The target was a metallo-endopeptidase of the ImmA/IrrE family from Parerythrobacter, or possibly one domain of that protein.

Target sequence: MEACNWQEPGGLPEVNRMVDFIEGLGIEVFVDTVPDAEEMGMTIRKGAIIIDPAAPVYPGDLLHEAGHLAVADPQQRATMEQMSDDPGEEMAAIAWSAAATVPCEITLEVLFHDMGYKGHAASLRMNFSQGNFLGVPMLAMWDMTAELHRPTPDMPAYPRMTRWLRGGDPVA

The starting design was a 64-residue minibinder: MLRNSPFFLRHKNGHRKITKEIRDRFVKRIEKASKNASPEELKLAKLMLEFLEKIMKEQEKEEQ

Computed backbone of the complex, before any changes:
């Protein structure tokens, strides 16, 4: 991770915590040249996150890339080469990444940085700070968490996650 | 710089577009999930649809 060109907000402490969490889920993170890295410093290859060390990359994007893998169809995750074009999966990845900020001990500013999200990072920070958790209905549909008004003894409400991987085992 | 945006990450051959078909499919999914929704769940569904519309507007500007 030290070989990468990390851009603020955030730095190596946040990066290392996010990588530890992501790899703890069974998702691998590699540093390698990305052949089509014209505008993408971080990509998916065979269900792993690949970071191009020569490209500017943002620490919070680790959780967003991991979120896409986490909410992907479990039968296709290990061979995944690109993100789904489904807006529901994108919003689910956003909600997943926001939940992951808790165990990773990072801020919404690091996660939803202004150089991403097509200029809507401030709106995401506002909504998630106010309890408007865009994407949570999708996570709930996949039994990864419960919506705020529908917790059960076995599935507490978001941002507590019962499953970090769609189709995976519940956490203890 | 917005070119490394994780939101709607690039397909190998360029920026992905949210087409009307993709939007309509998402709207139907939200309507199905909202069949017995509480007022709070309906508010969140509305916010998700509004967020999608904002993204589609930005997509159109990038093409112009």
């Amino acid at each position: 991770m030290e070989a990468c060109n990390w851009q603020e907000p955030g730095g190596l402490p946040e990066v290392n915590r996010m990588v530890d969490f992501i790899e703890g889920l069974g998702i691998e993170v590699f540093v390698d040249t990305v052949p089509d890295a014209e505008e993408m410093g971080m990509t998916i290859r065979k269900g792993a996150i690949i970071i191009d060390p020569a490209a500017p990359v943002y620490p919070g994007d680790l959780l967003h890339e991991a979120g896409h893998l986490a909410v992907a169809d479990p039968q296709q995750r290990a061979t995944m080469e690109q993100m789904s074009d489904d807006p529901g999966e994108e919003m689910a990845a956003i909600a997943w990444s926001a939940a992951a900020t808790v165990p990773c001990e990072i801020t919404l500013e690091v996660l939803f940085h202004d150089m991403g999200y097509k200029g809507h990072a401030a709106s995401l920070r506002m909504n998630f700070s106010q309890g408007n958790f865009l994407g949570v209905p999708m996570l709930a549909m996949w039994d990864m968490t419960a919506e705020l008004h529908r917790p059960t003894p076995d599935m507490p409400a978001y941002p507590r996650m019962t499953r970090w991987l769609r189709g995976g085992d519940p956490v203890a | 710089m917005l070119r490394n945006s994780p939101f709607f990450l690039r397909h190998k051959n360029g920026h992905r577009k949210i087409t009307k078909e993709i939007r309509d499919r998402f709207v139907k999914r939200i309507e199905k999930a909202s069949k017995n929704a509480s007022p709070e769940e309906l508010k969140l569904a509305k916010l998700m649809l509004e967020f999608l519309e904002k993204i589609m507007k930005e997509q159109e500007k990038e093409e112009q």

The site combined a largely nonpolar surface (P87, M91, L134, P137, M138) with acidic and polar borders (D85, D86, E90, H120, E147, H149). The binder met it with its second and third helices, while its N-terminal loop reached toward the target's H64 and Y117.

Every structure and every effect on binding described here was computed, not measured. Each step made substitutions in the incumbent, the best design up to then, and was judged against it. All substitutions were in the binder.

## Step 1: A37T and L47K

A37T with L47K was expected to reduce affinity sharply, and the starting design remained the incumbent. A37, in a loop, had no lasting contact, while L47, in the third helix, rested against the target's N132. The variant could not be placed reliably. A charge at the edge of a nonpolar patch may have been costly, but the threonine could not be ruled out.

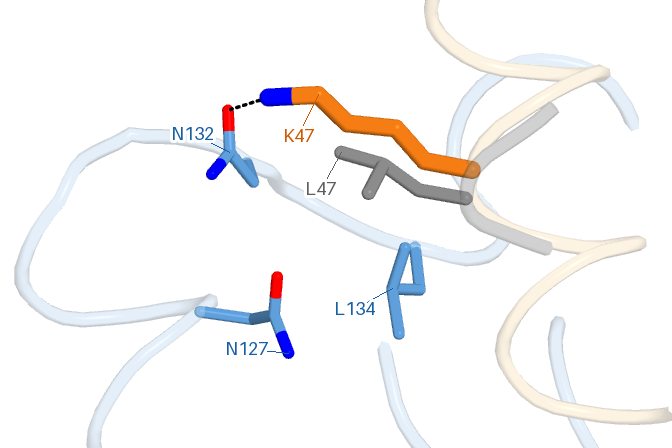
L47K beside target N127, N132 and L134, with the old side chain gray, the new one orange and target residues blue. These views use one predicted model apiece and draw its polar contacts as dashes; the text goes by what most predictions agree on, which may be fewer bonds.

## Step 2: R29E and M48D

R29E and M48D gave a far poorer predicted binder, which was dropped. R29, in the second helix, had formed a salt bridge with the target's D86. M48, in the third, had nestled among target M91, L134, G135 and P137. No dependable complex emerged, and either change could explain that: one faced an acid with another acid, and the other put a carboxylate where it would be poorly hydrated.

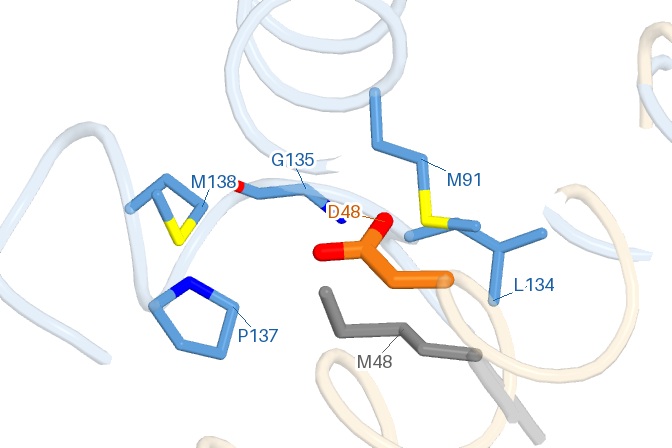
M48D, laid onto the earlier pose, among target M91, L134, P137 and M138.

## Step 3: E41S and L44N

With E41S and L44N, both in the third helix, the modelled interface improved, and the variant became the incumbent. E41 had paired with the target's R150 but lay close to the like charge of E147; serine hydrogen-bonded to E147 instead. L44 had leaned on target F133, L134 and P137. Asparagine kept touching F133 and P137 and added a hydrogen bond to the F133 backbone. Relieved repulsion and the new bonds probably contributed, in unknown shares.

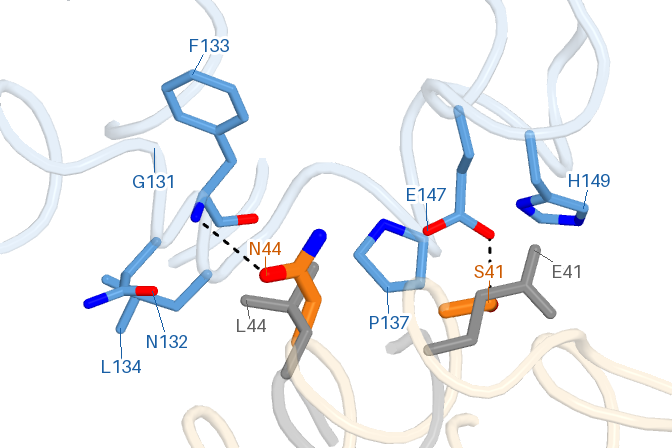
L44N and E41S near target F133, P137 and E147.

## Step 4: I22T and E62K

The pair I22T and E62K was expected to hurt badly and was discarded. I22, in the second helix, had covered the target's P87, while E62, near the C terminus, only brushed target K118. The variant's position was too uncertain to read contacts from. Threonine offers a proline ring less nonpolar surface, and lysine might have repelled K118.

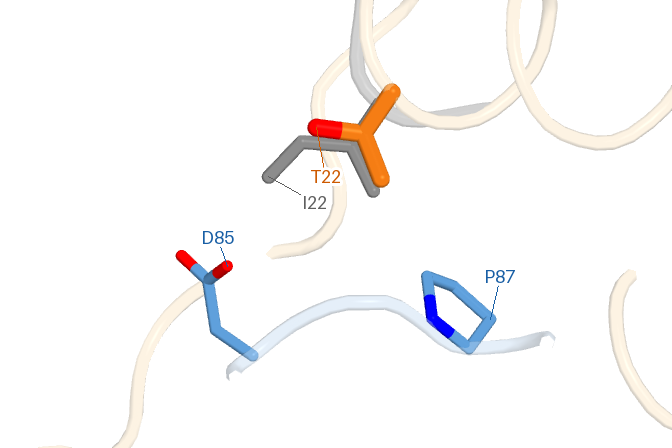
I22T beside target D85 and P87.

## Step 5: F26N and S38Q

F26N and S38Q left predicted affinity about level, so the incumbent stayed. In the second helix, F26 had lain across target P87, G88 and M91. Asparagine lost M91 but hydrogen-bonded to D86 and the G88 backbone. In the following loop, glutamine still touched the target's H149 but lacked the serine's hydrogen bond. Polar gains may have offset the lost packing.

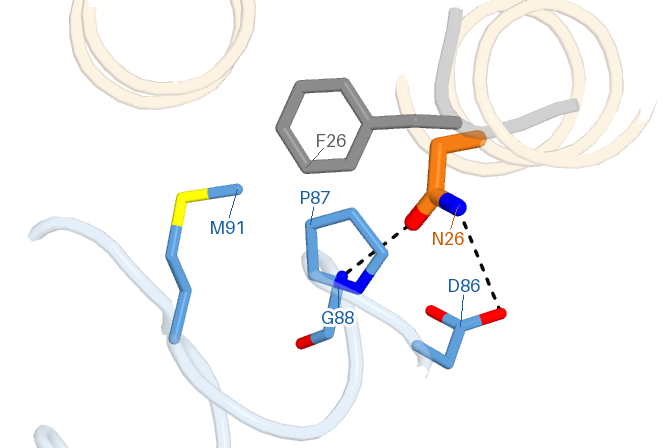
F26N with target D86, P87, G88 and M91.

## Step 6: L9V and I55W

The modelled interface deteriorated under L9V and I55W, and neither was kept. In the first helix, L9 had reached target M83 and D85, whereas the shorter valine reached only M83. In the third, I55 had touched the target's H120, but tryptophan lay against P87 and E90. Salt bridges from binder R16 to D85 and binder R29 to E89 also vanished, suggesting that the altered shapes disturbed the wider fit.

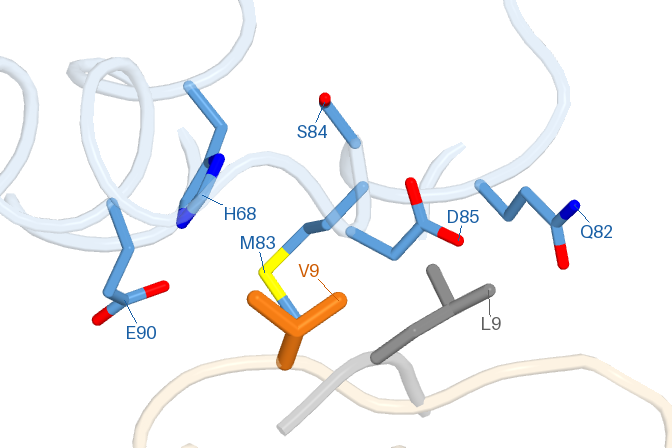
L9V near target M83 and D85.

## Step 7: R10L and A33L

R10L together with A33L was expected to enhance affinity, and both were carried forward. Position 10, in the first helix, made only glancing contacts with either side chain. Position 33, in the second, touched target P137 and M141 before and after. Leucine plausibly covered that nonpolar pair more fully than alanine, though the unchanged partners left the cause unsettled.

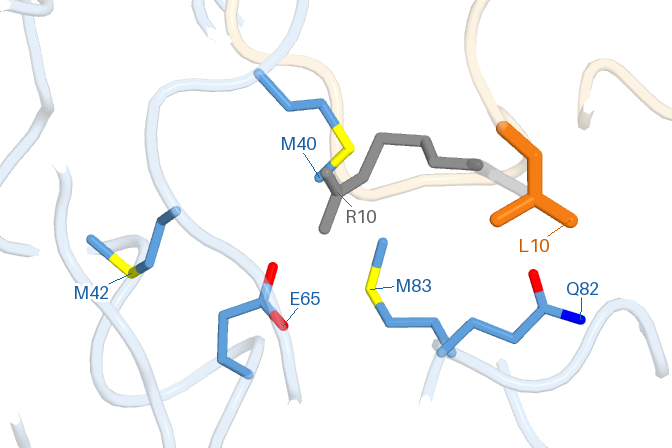
R10L near target M40, Q82 and M83.

## Step 8: N4S and L52M

A poorer predicted binder resulted from N4S and L52M, and the incumbent stood. In the N-terminal loop, N4 had skimmed target E39 and M40, and serine skimmed only M40. In the third helix, methionine met the target's P87 as L52 had, but binder I55 lost contact with H120. These small differences did not clearly account for the decline.

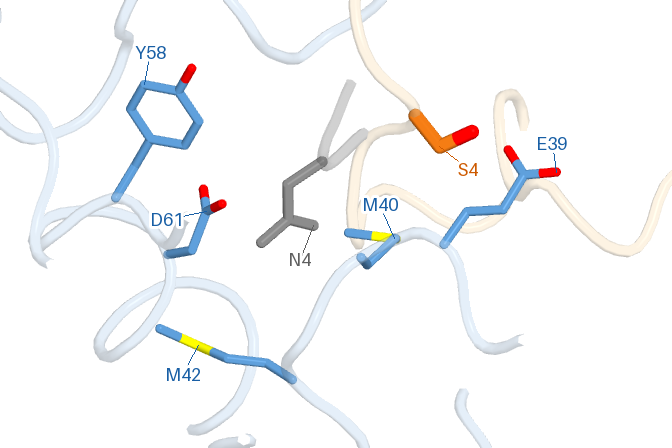
N4S near target E39 and M40.

## Step 9: A45E and E58D

After A45E and E58D, both in the third helix, the modelled interface deteriorated severely, and the pair was rejected. A45 had sat just within reach of the target's P137, and E58 had hydrogen-bonded to target H120. No trustworthy arrangement was found. Glutamate may have been too large and charged beside P137, or aspartate too short to reach H120.

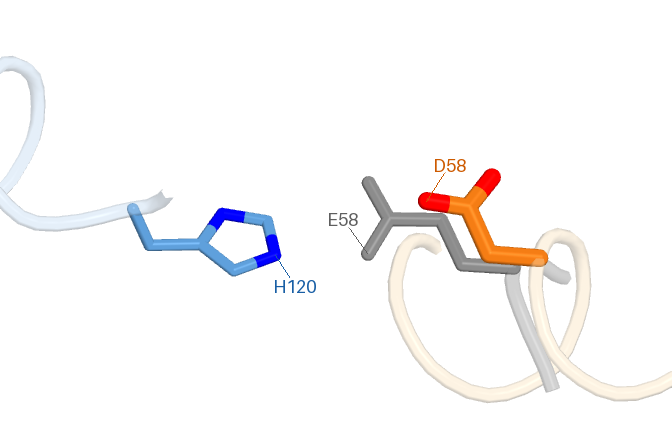
E58D, laid onto the earlier pose, beside target H120.

## Step 10: R3Y and R29M

R3Y and R29M were expected neither to help nor to hurt and were not retained. R3, in the N-terminal loop, had grazed the target's E39; tyrosine settled against K118. M29 kept the arginine's contact with target M138 but gave up the D86 salt bridge. That bridge therefore seemed dispensable, unless the tyrosine compensated.

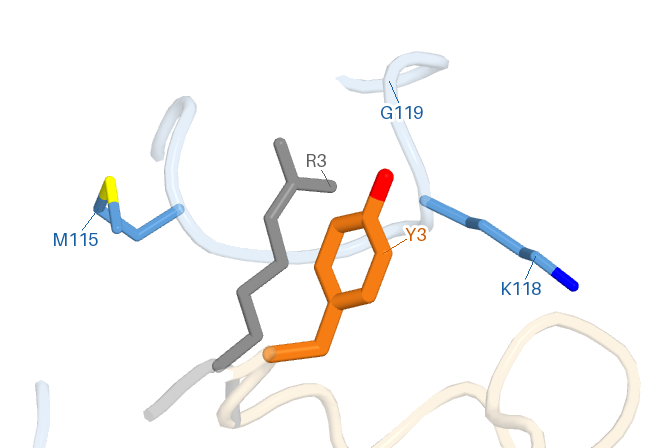
R3Y near target M115, K118 and G119.

## Step 11: F7L and R25T

Predicted affinity fell with F7L and R25T, leaving the incumbent in place. The ring of F7, in the N-terminal loop, had rested on target E90 and Y117, whereas leucine only skirted H64 and E90. In the second helix, threonine lost R25's faint contact with the target's D86. Less packing, or less positive charge near that acid, could have been responsible.

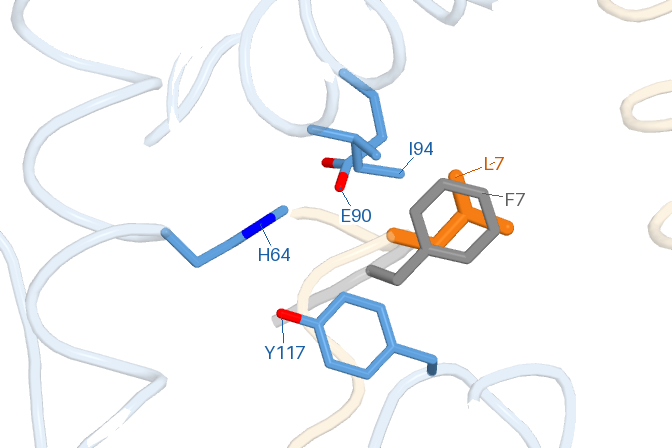
F7L among target H64, E90, I94 and Y117.

## Step 12: F7R and L10R

F7R and L10R made a much poorer predicted binder and were set aside. R7 left the phenylalanine's partners, target E90 and Y117, for M42, D61 and a salt bridge with E65. R10 hydrogen-bonded to the target's E39 backbone, where leucine had made only light contacts with Q82 and M83. Meanwhile binder N44 lost F133 and binder I55 lost H120. The new bonds apparently came at the expense of the third helix's fit.

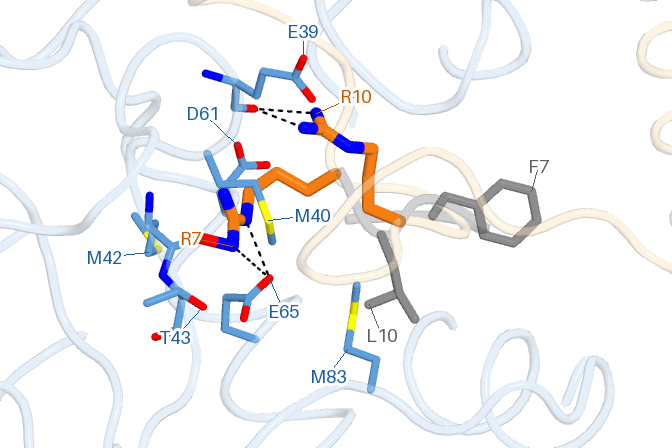
F7R and L10R, with the old binder laid onto the new pose, near target E39, M40, M42, D61 and E65.

## Step 13: L2K and S41R

L2K and S41R were expected to help, and this variant took over as incumbent. Position 2 had no persistent contact before or after. At position 41, arginine replaced the serine's hydrogen bonds to target E147 with a salt bridge and also lay against P137. A long chain ending in a positive charge suits a proline beside an acid, making S41R the likelier contributor, though it was not tested alone.

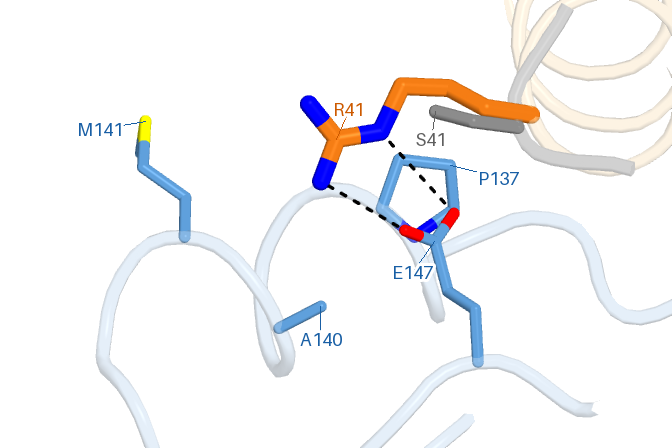
S41R with target P137, M141 and E147.

## Step 14: R41M and N44K

R41M with N44K was expected to reduce affinity and was not adopted. Methionine still touched target P137 and E147 but could form no salt bridge. Lysine lay along F133, V136 and P137 without the asparagine's bond to the F133 backbone. Binder E40 also lost its hydrogen bonds to the L148 and H149 backbone. Packing alone seemed a poor substitute for these polar links.

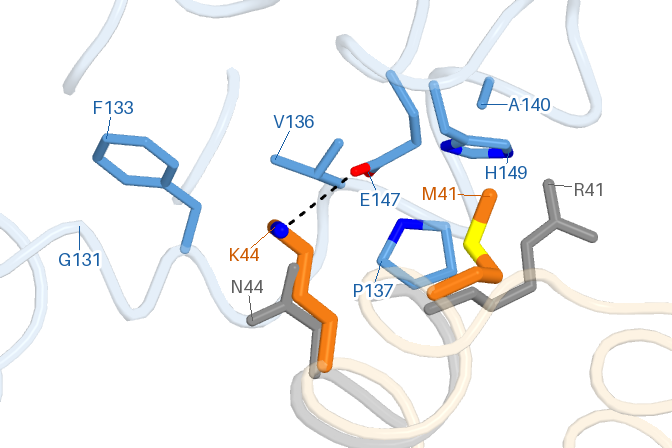
N44K and R41M near target F133, V136, P137 and E147.

## Step 15: N4S and F7L

Combining N4S and F7L left the modelled interface about as good as before, and the incumbent was kept. Serine lost N4's marginal contact with target M115, and leucine moved to D85. Both substitutions had earlier appeared in poorer predicted binders, but with other partners. In this incumbent F7 only grazed target H64 and E90, so there may have been little to lose.

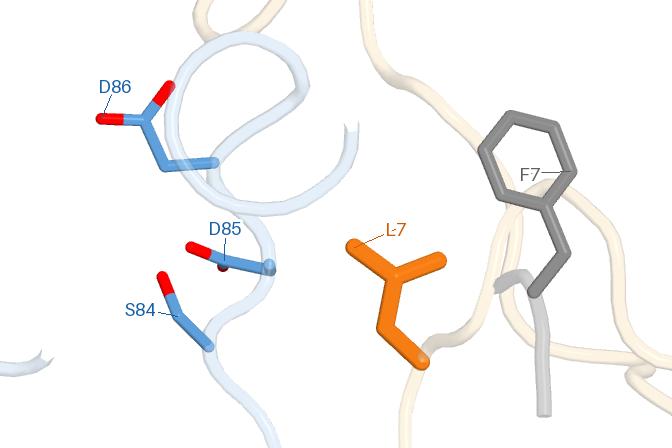
F7L, with the old binder laid onto the new pose, near target S84, D85 and D86.

## Step 16: R3Y and E40N

R3Y and E40N produced a comparable predicted binder, which did not displace the incumbent. Tyrosine exchanged R3's fleeting contacts for firmer ones with target M115, K118 and G119. At the start of the third helix, E40 had hydrogen-bonded to target L148 and H149, which the shorter asparagine scarcely reached. Either gain and loss cancelled, or neither mattered much.

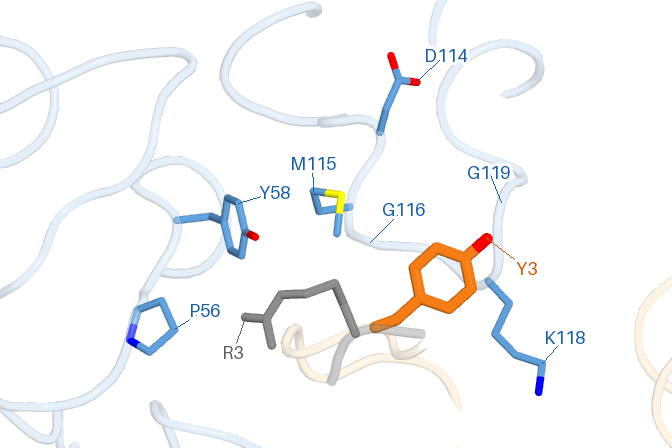
R3Y near target M115, G116, K118 and G119.

## Step 17: N4G and F7S

No appreciable change in affinity was predicted for N4G and F7S, and the incumbent held. Glycine lost the faint contact with target M115, and serine touched M83 instead of H64 and E90. Tolerance of such small residues suggested that these loop side chains contributed little in this design.

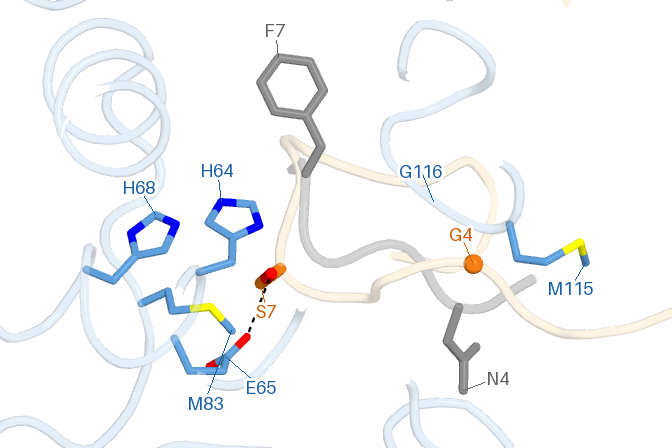
F7S and N4G, with the old binder laid onto the new pose, near target H64, M83 and M115.

## What the target wanted

The best design came from step 13 and differed from the start by L2K, R10L, A33L, E41R and L44N. It was a far better predicted binder, with a confidently modelled interface.

Final sequence: MKRNSPFFLLHKNGHRKITKEIRDRFVKRIEKLSKNASPERLKNAKLMLEFLEKIMKEQEKEEQ

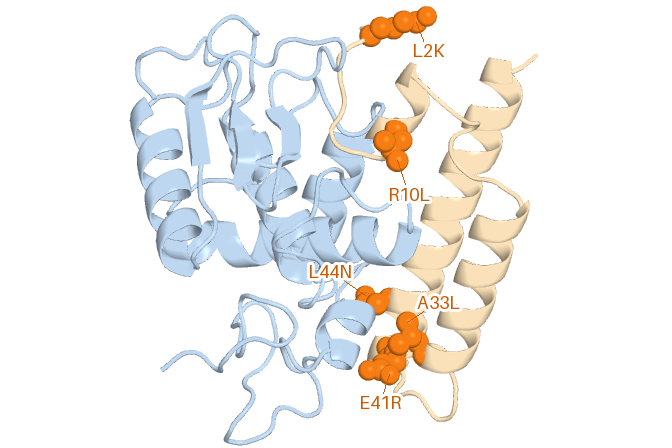
The final complex, with the target pale blue, the binder pale orange and side chains that differ from the start as orange spheres.

The predictions favored a nonpolar core supplied by the binder's second and third helices: I22, F26 and L52 over the target's P87, M48 and F51 against M91 and L134, and L33 on P137 and M141. Position 26 also accepted an asparagine that found hydrogen-bond partners.

At the rim, they favored polar side chains matched to the target, chiefly arginine at 41 for E147 and asparagine at 44 for the F133 backbone. Binder E58 bonded to H120, while the bonds from R29 and E40 appeared more negotiable. The N-terminal loop ended up carrying little.

Because substitutions came in pairs, the cautions were inferences. The predictions argued against charges in or beside the core (45, 47, 48), acids facing the target's acids (29, 41), threonine at 22, tryptophan at 55 and a shortened side chain at 58. They also disfavored N-terminal contacts gained at the cost of the third helix's fit.